Engineer: The target is a rubrerythrin diiron-binding domain-containing protein from Eubacteriales.

Target sequence: MDNKKGLVITNRDRVLRAWQNSTELVRDYQAYAHEIDDKELASLFAQYAEDEAFHASKLLELLL

Starting nanobody, numbered sequentially along the chain: EVQLVESGGGVVQPGGSLRLSCAASGFTISVLKMYWYRQAAGIERELIASISYDGSTDYVDSVKGRFTISRDNSENTMYLQMNSLRAEDTGLYYCATINLFDPRGTLVWGQGTLVTVSS

Analyst: Every structure and effect on binding here is computed, so treat each as a plausible estimate rather than a measurement.

Engineer: With the starting nanobody as the reference, what does V31->G in CDR1 do?

Analyst: It is predicted to be deleterious. V31 rests against the target's A53 and F54, and its backbone hydrogen-bonds to target S57. The glycine mutant has no reliable pose. Glycine keeps the backbone groups, so the likely cost is lost nonpolar packing, perhaps with a floppier loop.

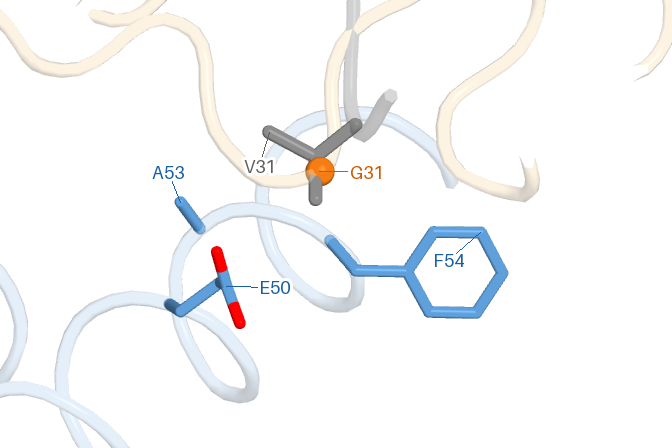
V31->G beside target E50, A53 and F54, with the old side chain in gray, the new residue in orange and the target's residues in blue. These views use one predicted model apiece and draw its polar contacts as dashes; only those that persist from model to model count as bonds in the text.

Engineer: What about G105->D in CDR3?

Analyst: That mutant ranks lower. G105 only grazes the target's L64, and with aspartate the binding geometry is uncertain. A negative charge may be unwelcome beside that leucine, but so slight a contact doesn't settle the cause.

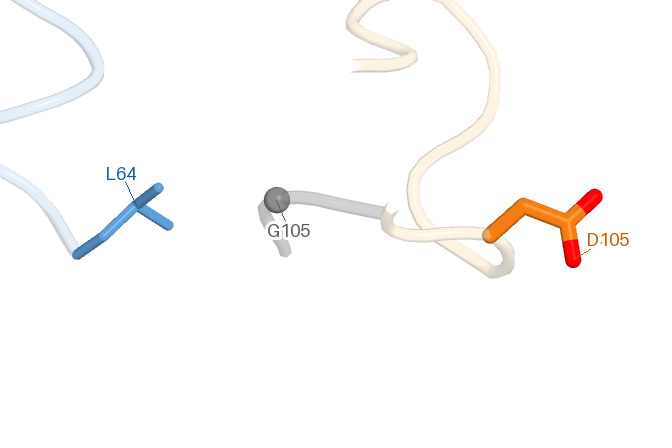
G105->D near target L64, with the mutant overlaid on the reference pose.

Engineer: And its neighbor, R104->K?

Analyst: The substitution is predicted to be neutral, so the reference stays. R104 makes only marginal contact with target L64. The mutant can't be placed with confidence, but lysine preserves a long, positively charged side chain, which may be all this peripheral position needs.

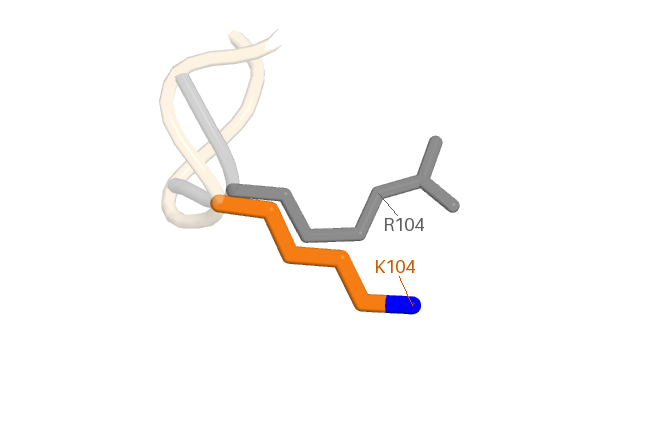
R104->K, with no target residue close enough to be drawn.

Engineer: How does D102->W fare?

Analyst: It underperforms in silico. D102 in CDR3 just brushes the target's W19 and L60, and the tryptophan mutant has no dependable pose. Position 102 lies between the binder's F101 and P103, both of which pack against the target, so a bulky replacement might disturb how the loop presents them.

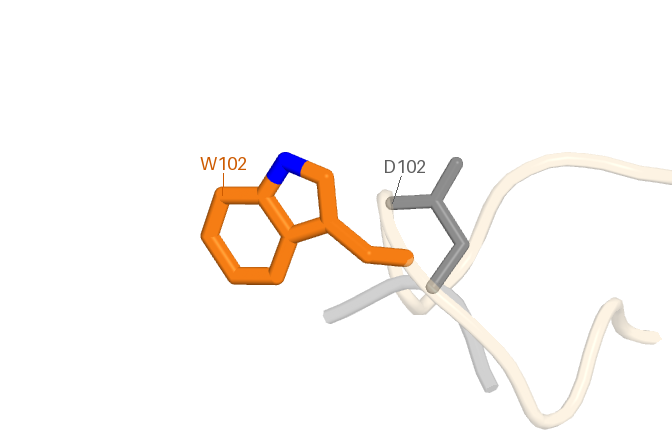
D102->W overlaid on the reference pose, with no target residue near enough to be drawn.

Engineer: What happens with F101->I?

Analyst: Predicted affinity is lower. The F101 ring lies against T23 and R27 on a target helix, while isoleucine's placement is unresolved. Isoleucine is also hydrophobic, but it is shorter and branches near the backbone, so the reach and flat face of the ring probably matter.

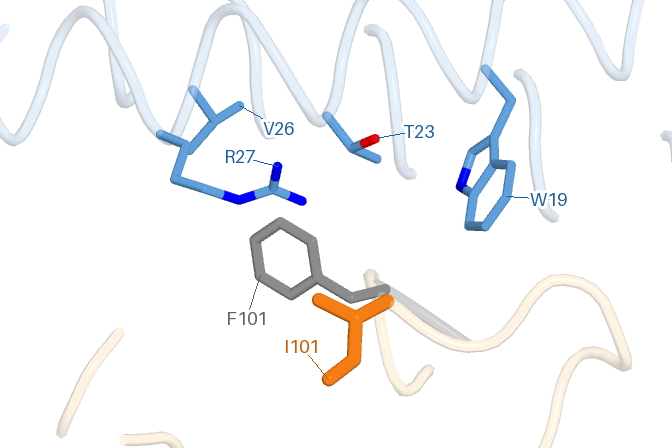
F101->I with target W19, T23, V26 and R27.

Engineer: Back at position 105, what about G105->P?

Analyst: It ranks about level with the reference and isn't kept. Glycine has little contact with target L64 to lose, and the proline mutant yields no trustworthy pose. Since rigid proline is tolerated, the aspartate penalty seems unlikely to come from lost flexibility alone.

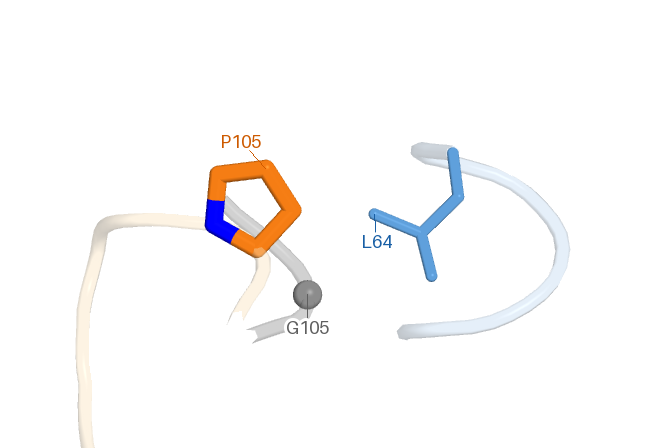
G105->P near target L64, superimposed on the reference pose.

Engineer: What does I98->Y in CDR3 do?

Analyst: It outperforms the reference in silico and is carried forward. Isoleucine contacts the target's L60, whereas tyrosine spans both L60 and L64, plausibly covering more of that nonpolar patch. Other binder residues gain contacts too: K33 forms a salt bridge with target E61, T28 adds a backbone hydrogen bond to target E50, and Y53 settles against target S57. Some of the benefit may therefore come from how the whole nanobody sits.

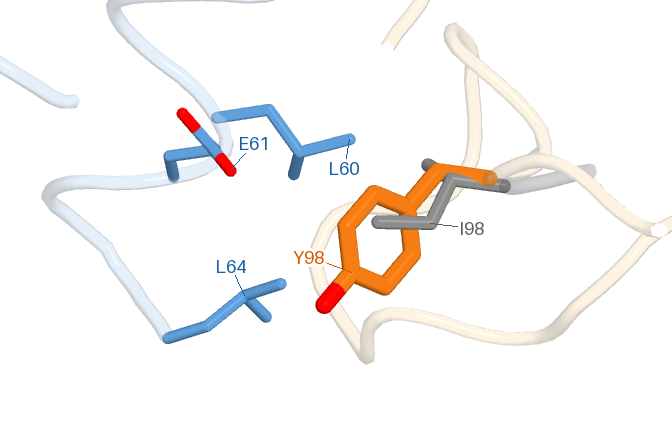
I98->Y with target L60, E61 and L64.

Engineer: On that new reference, how does V31->Y do?

Analyst: It ranks worse. Valine fits against target A53 and F54 with its backbone bonded to S57, and no convincing pose emerges for tyrosine. With glycine also unfavorable, I infer that this spot needs some packing but has little room for a large ring.

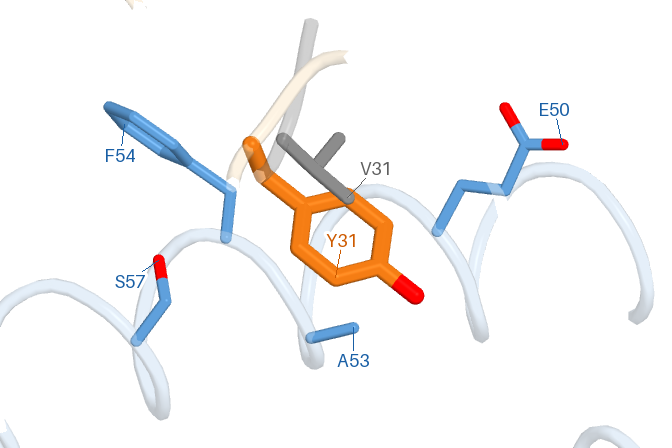
V31->Y with target E50, A53, F54 and S57.

Engineer: What about Y53->F/F101->L together?

Analyst: Predicted affinity is far lower. In the reference, Y53 in CDR2 lies against target F54, S57 and K58, and hydrogen-bonds to E61 and the backbone of S57. The binder's F101 covers target T23, V26 and R27. The mutant's arrangement is uncertain, but phenylalanine lacks tyrosine's hydroxyl, and leucine lacks an aromatic face. Either loss could hurt, and the pair doesn't separate them.

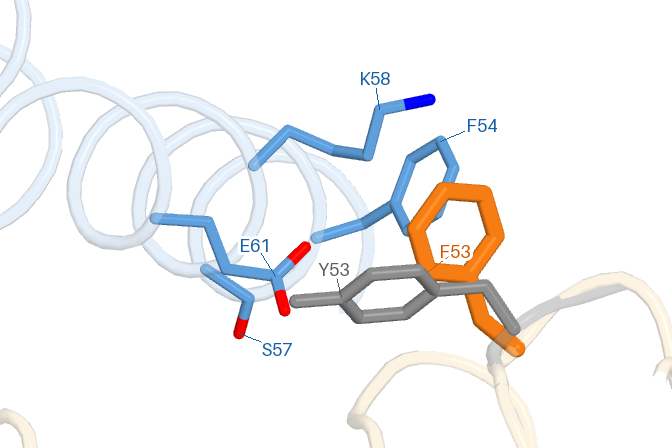
The Y53->F substitution overlaid on the reference pose, with target F54, S57, K58 and E61.

Engineer: And T28->S in CDR1?

Analyst: This one is predicted to be beneficial, and the reference now carries S28 along with Y98. Serine keeps threonine's backbone and side-chain hydrogen bonding to target E50. The methyl group appears dispensable, though the unchanged contacts don't explain why removing it helps.

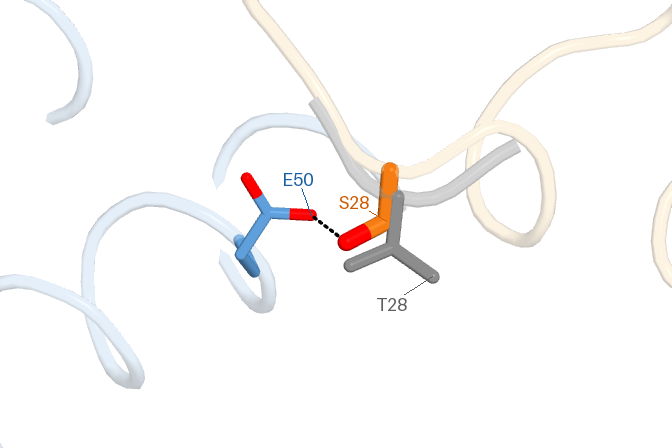
T28->S beside target E50.

Engineer: How does Y35->R compare?

Analyst: It ranks lower. Neither residue makes a persistent contact with the target, yet binder K33 loses its salt bridge to target E61, and binder Y98 loses its packing against target L60. The effect looks indirect: a flexible, charged side chain may support nearby interface residues less well than a ring does.

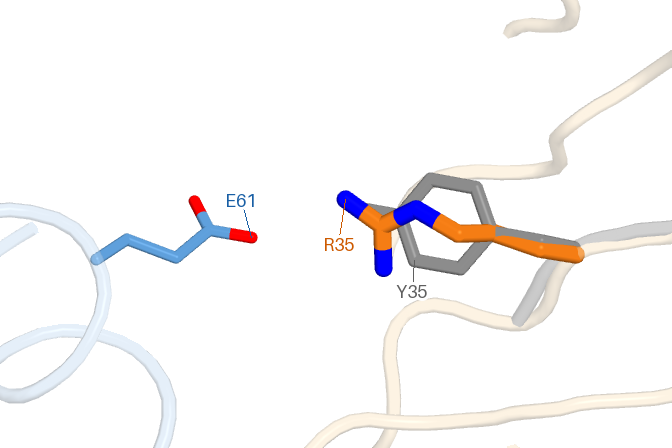
Y35->R with target E61.

Engineer: What is the result of F27->L/D102->N?

Analyst: The pair is predicted to be strongly deleterious. F27 in CDR1 nestles against the target's V26, Q30 and A53, while D102 only skims target W19 and L60. The mutant can't be positioned reliably. Leucine may underfill the ring's site, and asparagine removes a charge that could help organize CDR3, but neither can be blamed individually.

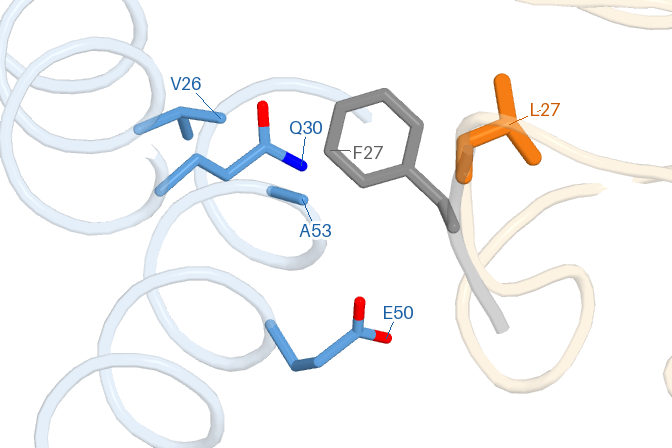
The F27->L substitution superimposed on the reference pose, with target V26, Q30, E50 and A53.

Engineer: And D102->S by itself?

Analyst: It underperforms in silico. Serine has the same glancing contact with target W19 and L60 as aspartate, so the contacts offer no explanation. Since small and large replacements both rank lower, aspartate may contribute through its charge or by shaping the loop.

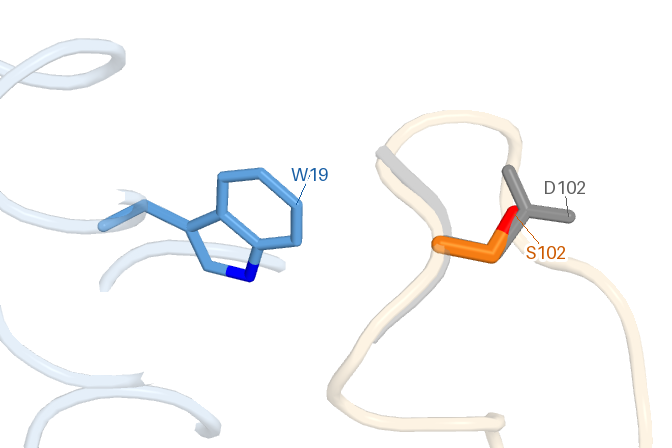
D102->S near target W19.

Engineer: What does F27->Y do?

Analyst: Predicted affinity drops. Tyrosine still meets target V26 and A53 but no longer Q30. Elsewhere, binder L100 loses its packing against target A56, although binder Y53 gains a hydrogen bond to target S57. The added hydroxyl may fit poorly in this snug site and nudge the interface.

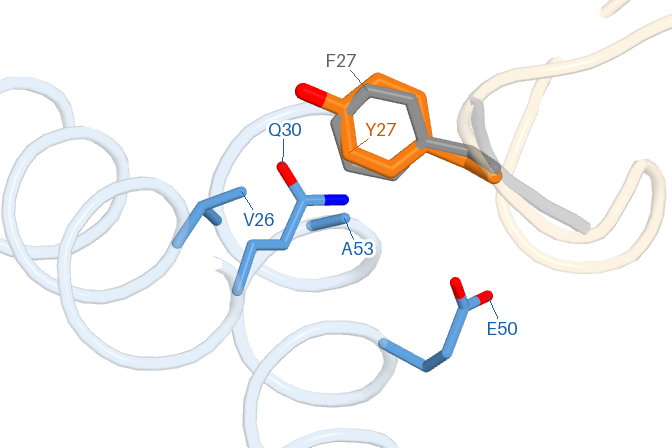
F27->Y with target V26, Q30, E50 and A53.

Engineer: And F27->R at the same position?

Analyst: That also ranks worse, so phenylalanine stays. Arginine retains only the contact with target A53, and the neighboring binder S28 loses a hydrogen bond to target E50. Although that acidic residue is nearby, a positive charge seems a poor trade for a nonpolar ring.

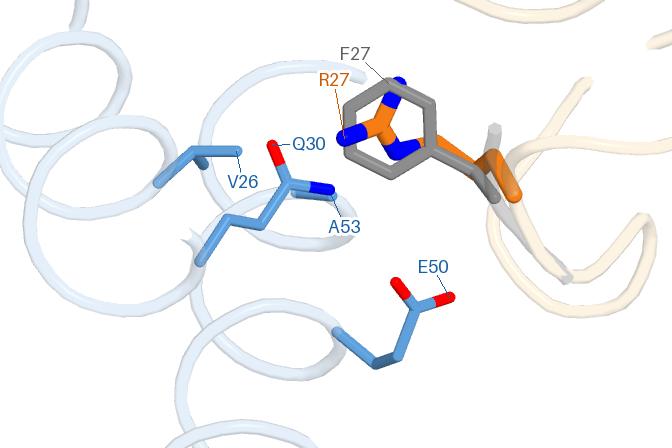
The binder's F27->R with target V26, Q30, E50 and A53.

Engineer: How does Y35->F/Y53->Q fare?

Analyst: It ranks far higher and becomes the reference. F35, like the tyrosine before it, has no lasting target contact. Q53 keeps the packing against target F54 and hydrogen-bonds to S57 and E61, while giving up the ring's packing against S57, K58 and E61. Its flexible amide can both donate and accept hydrogen bonds, which may suit this polar stretch of helix. The salt bridge from binder K33 to target E61 disappears, so it apparently isn't essential. Neither substitution appears alone, so the credit belongs to the pair.

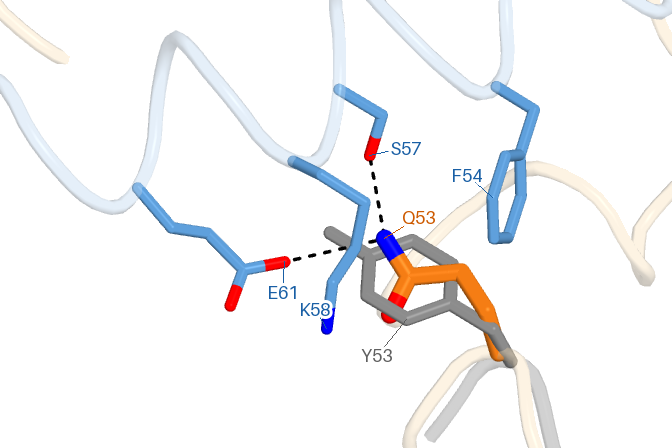
The Y53->Q substitution with target F54, S57, K58 and E61.

Engineer: What about L32->I in CDR1?

Analyst: Predicted affinity is essentially unchanged, and leucine stays. L32 scarcely reaches target S57, whereas isoleucine packs against it. Extra nonpolar contact with a small polar residue presumably offers little.

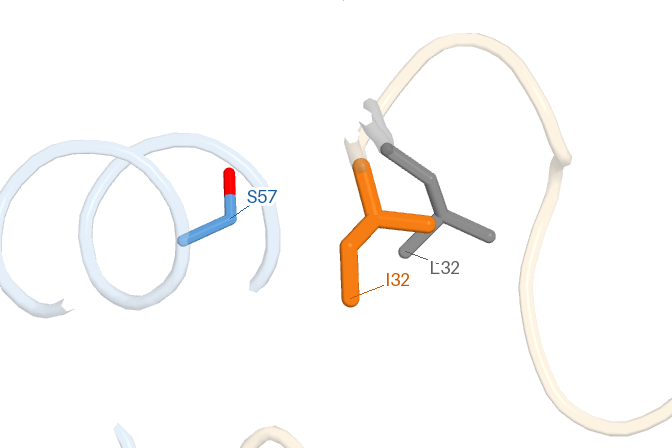
L32->I beside target S57.

Engineer: Which design ranks best overall?

Analyst: The one carrying T28->S/Y35->F/Y53->Q/I98->Y. It ranks far better than the start, and its interface is predicted with confidence.

Its sequence is: EVQLVESGGGVVQPGGSLRLSCAASGFSISVLKMFWYRQAAGIERELIASISQDGSTDYVDSVKGRFTISRDNSENTMYLQMNSLRAEDTGLYYCATYNLFDPRGTLVWGQGTLVTVSS

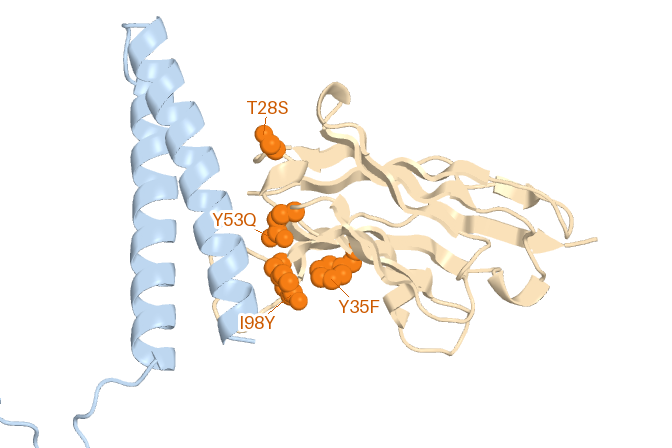
The whole final complex, with the target in pale blue, the binder in pale orange, and the side chains from T28->S/Y35->F/Y53->Q/I98->Y as orange spheres.

Engineer: So what does this target want from a binder?

Analyst: The predictions favor closely fitted nonpolar side chains along its helices. In CDR1, that means phenylalanine at 27 against target V26, Q30 and A53, and a compact valine at 31 against target E50, A53 and F54. In CDR3, they favor phenylalanine at 101 over target T23, V26 and R27, and tyrosine at 98 across target L60 and L64. The binder's L100 packs against target A53, A56 and S57 with a backbone hydrogen bond to W19, and binder P103 rests on that tryptophan, though no mutant probes either position.

The target's glutamates are well served in the models by uncharged hydrogen-bond partners: serine at binder position 28 for E50, and glutamine at 53 for E61 and nearby S57. That glutamine is favored in combination with phenylalanine at binder position 35.

On the binder, the predictions argue against glycine or tyrosine at 31, tyrosine or arginine at 27, and isoleucine at 101. They also favor keeping D102 and avoiding arginine at 35 or aspartate at 105, even though those positions have little direct contact with the target.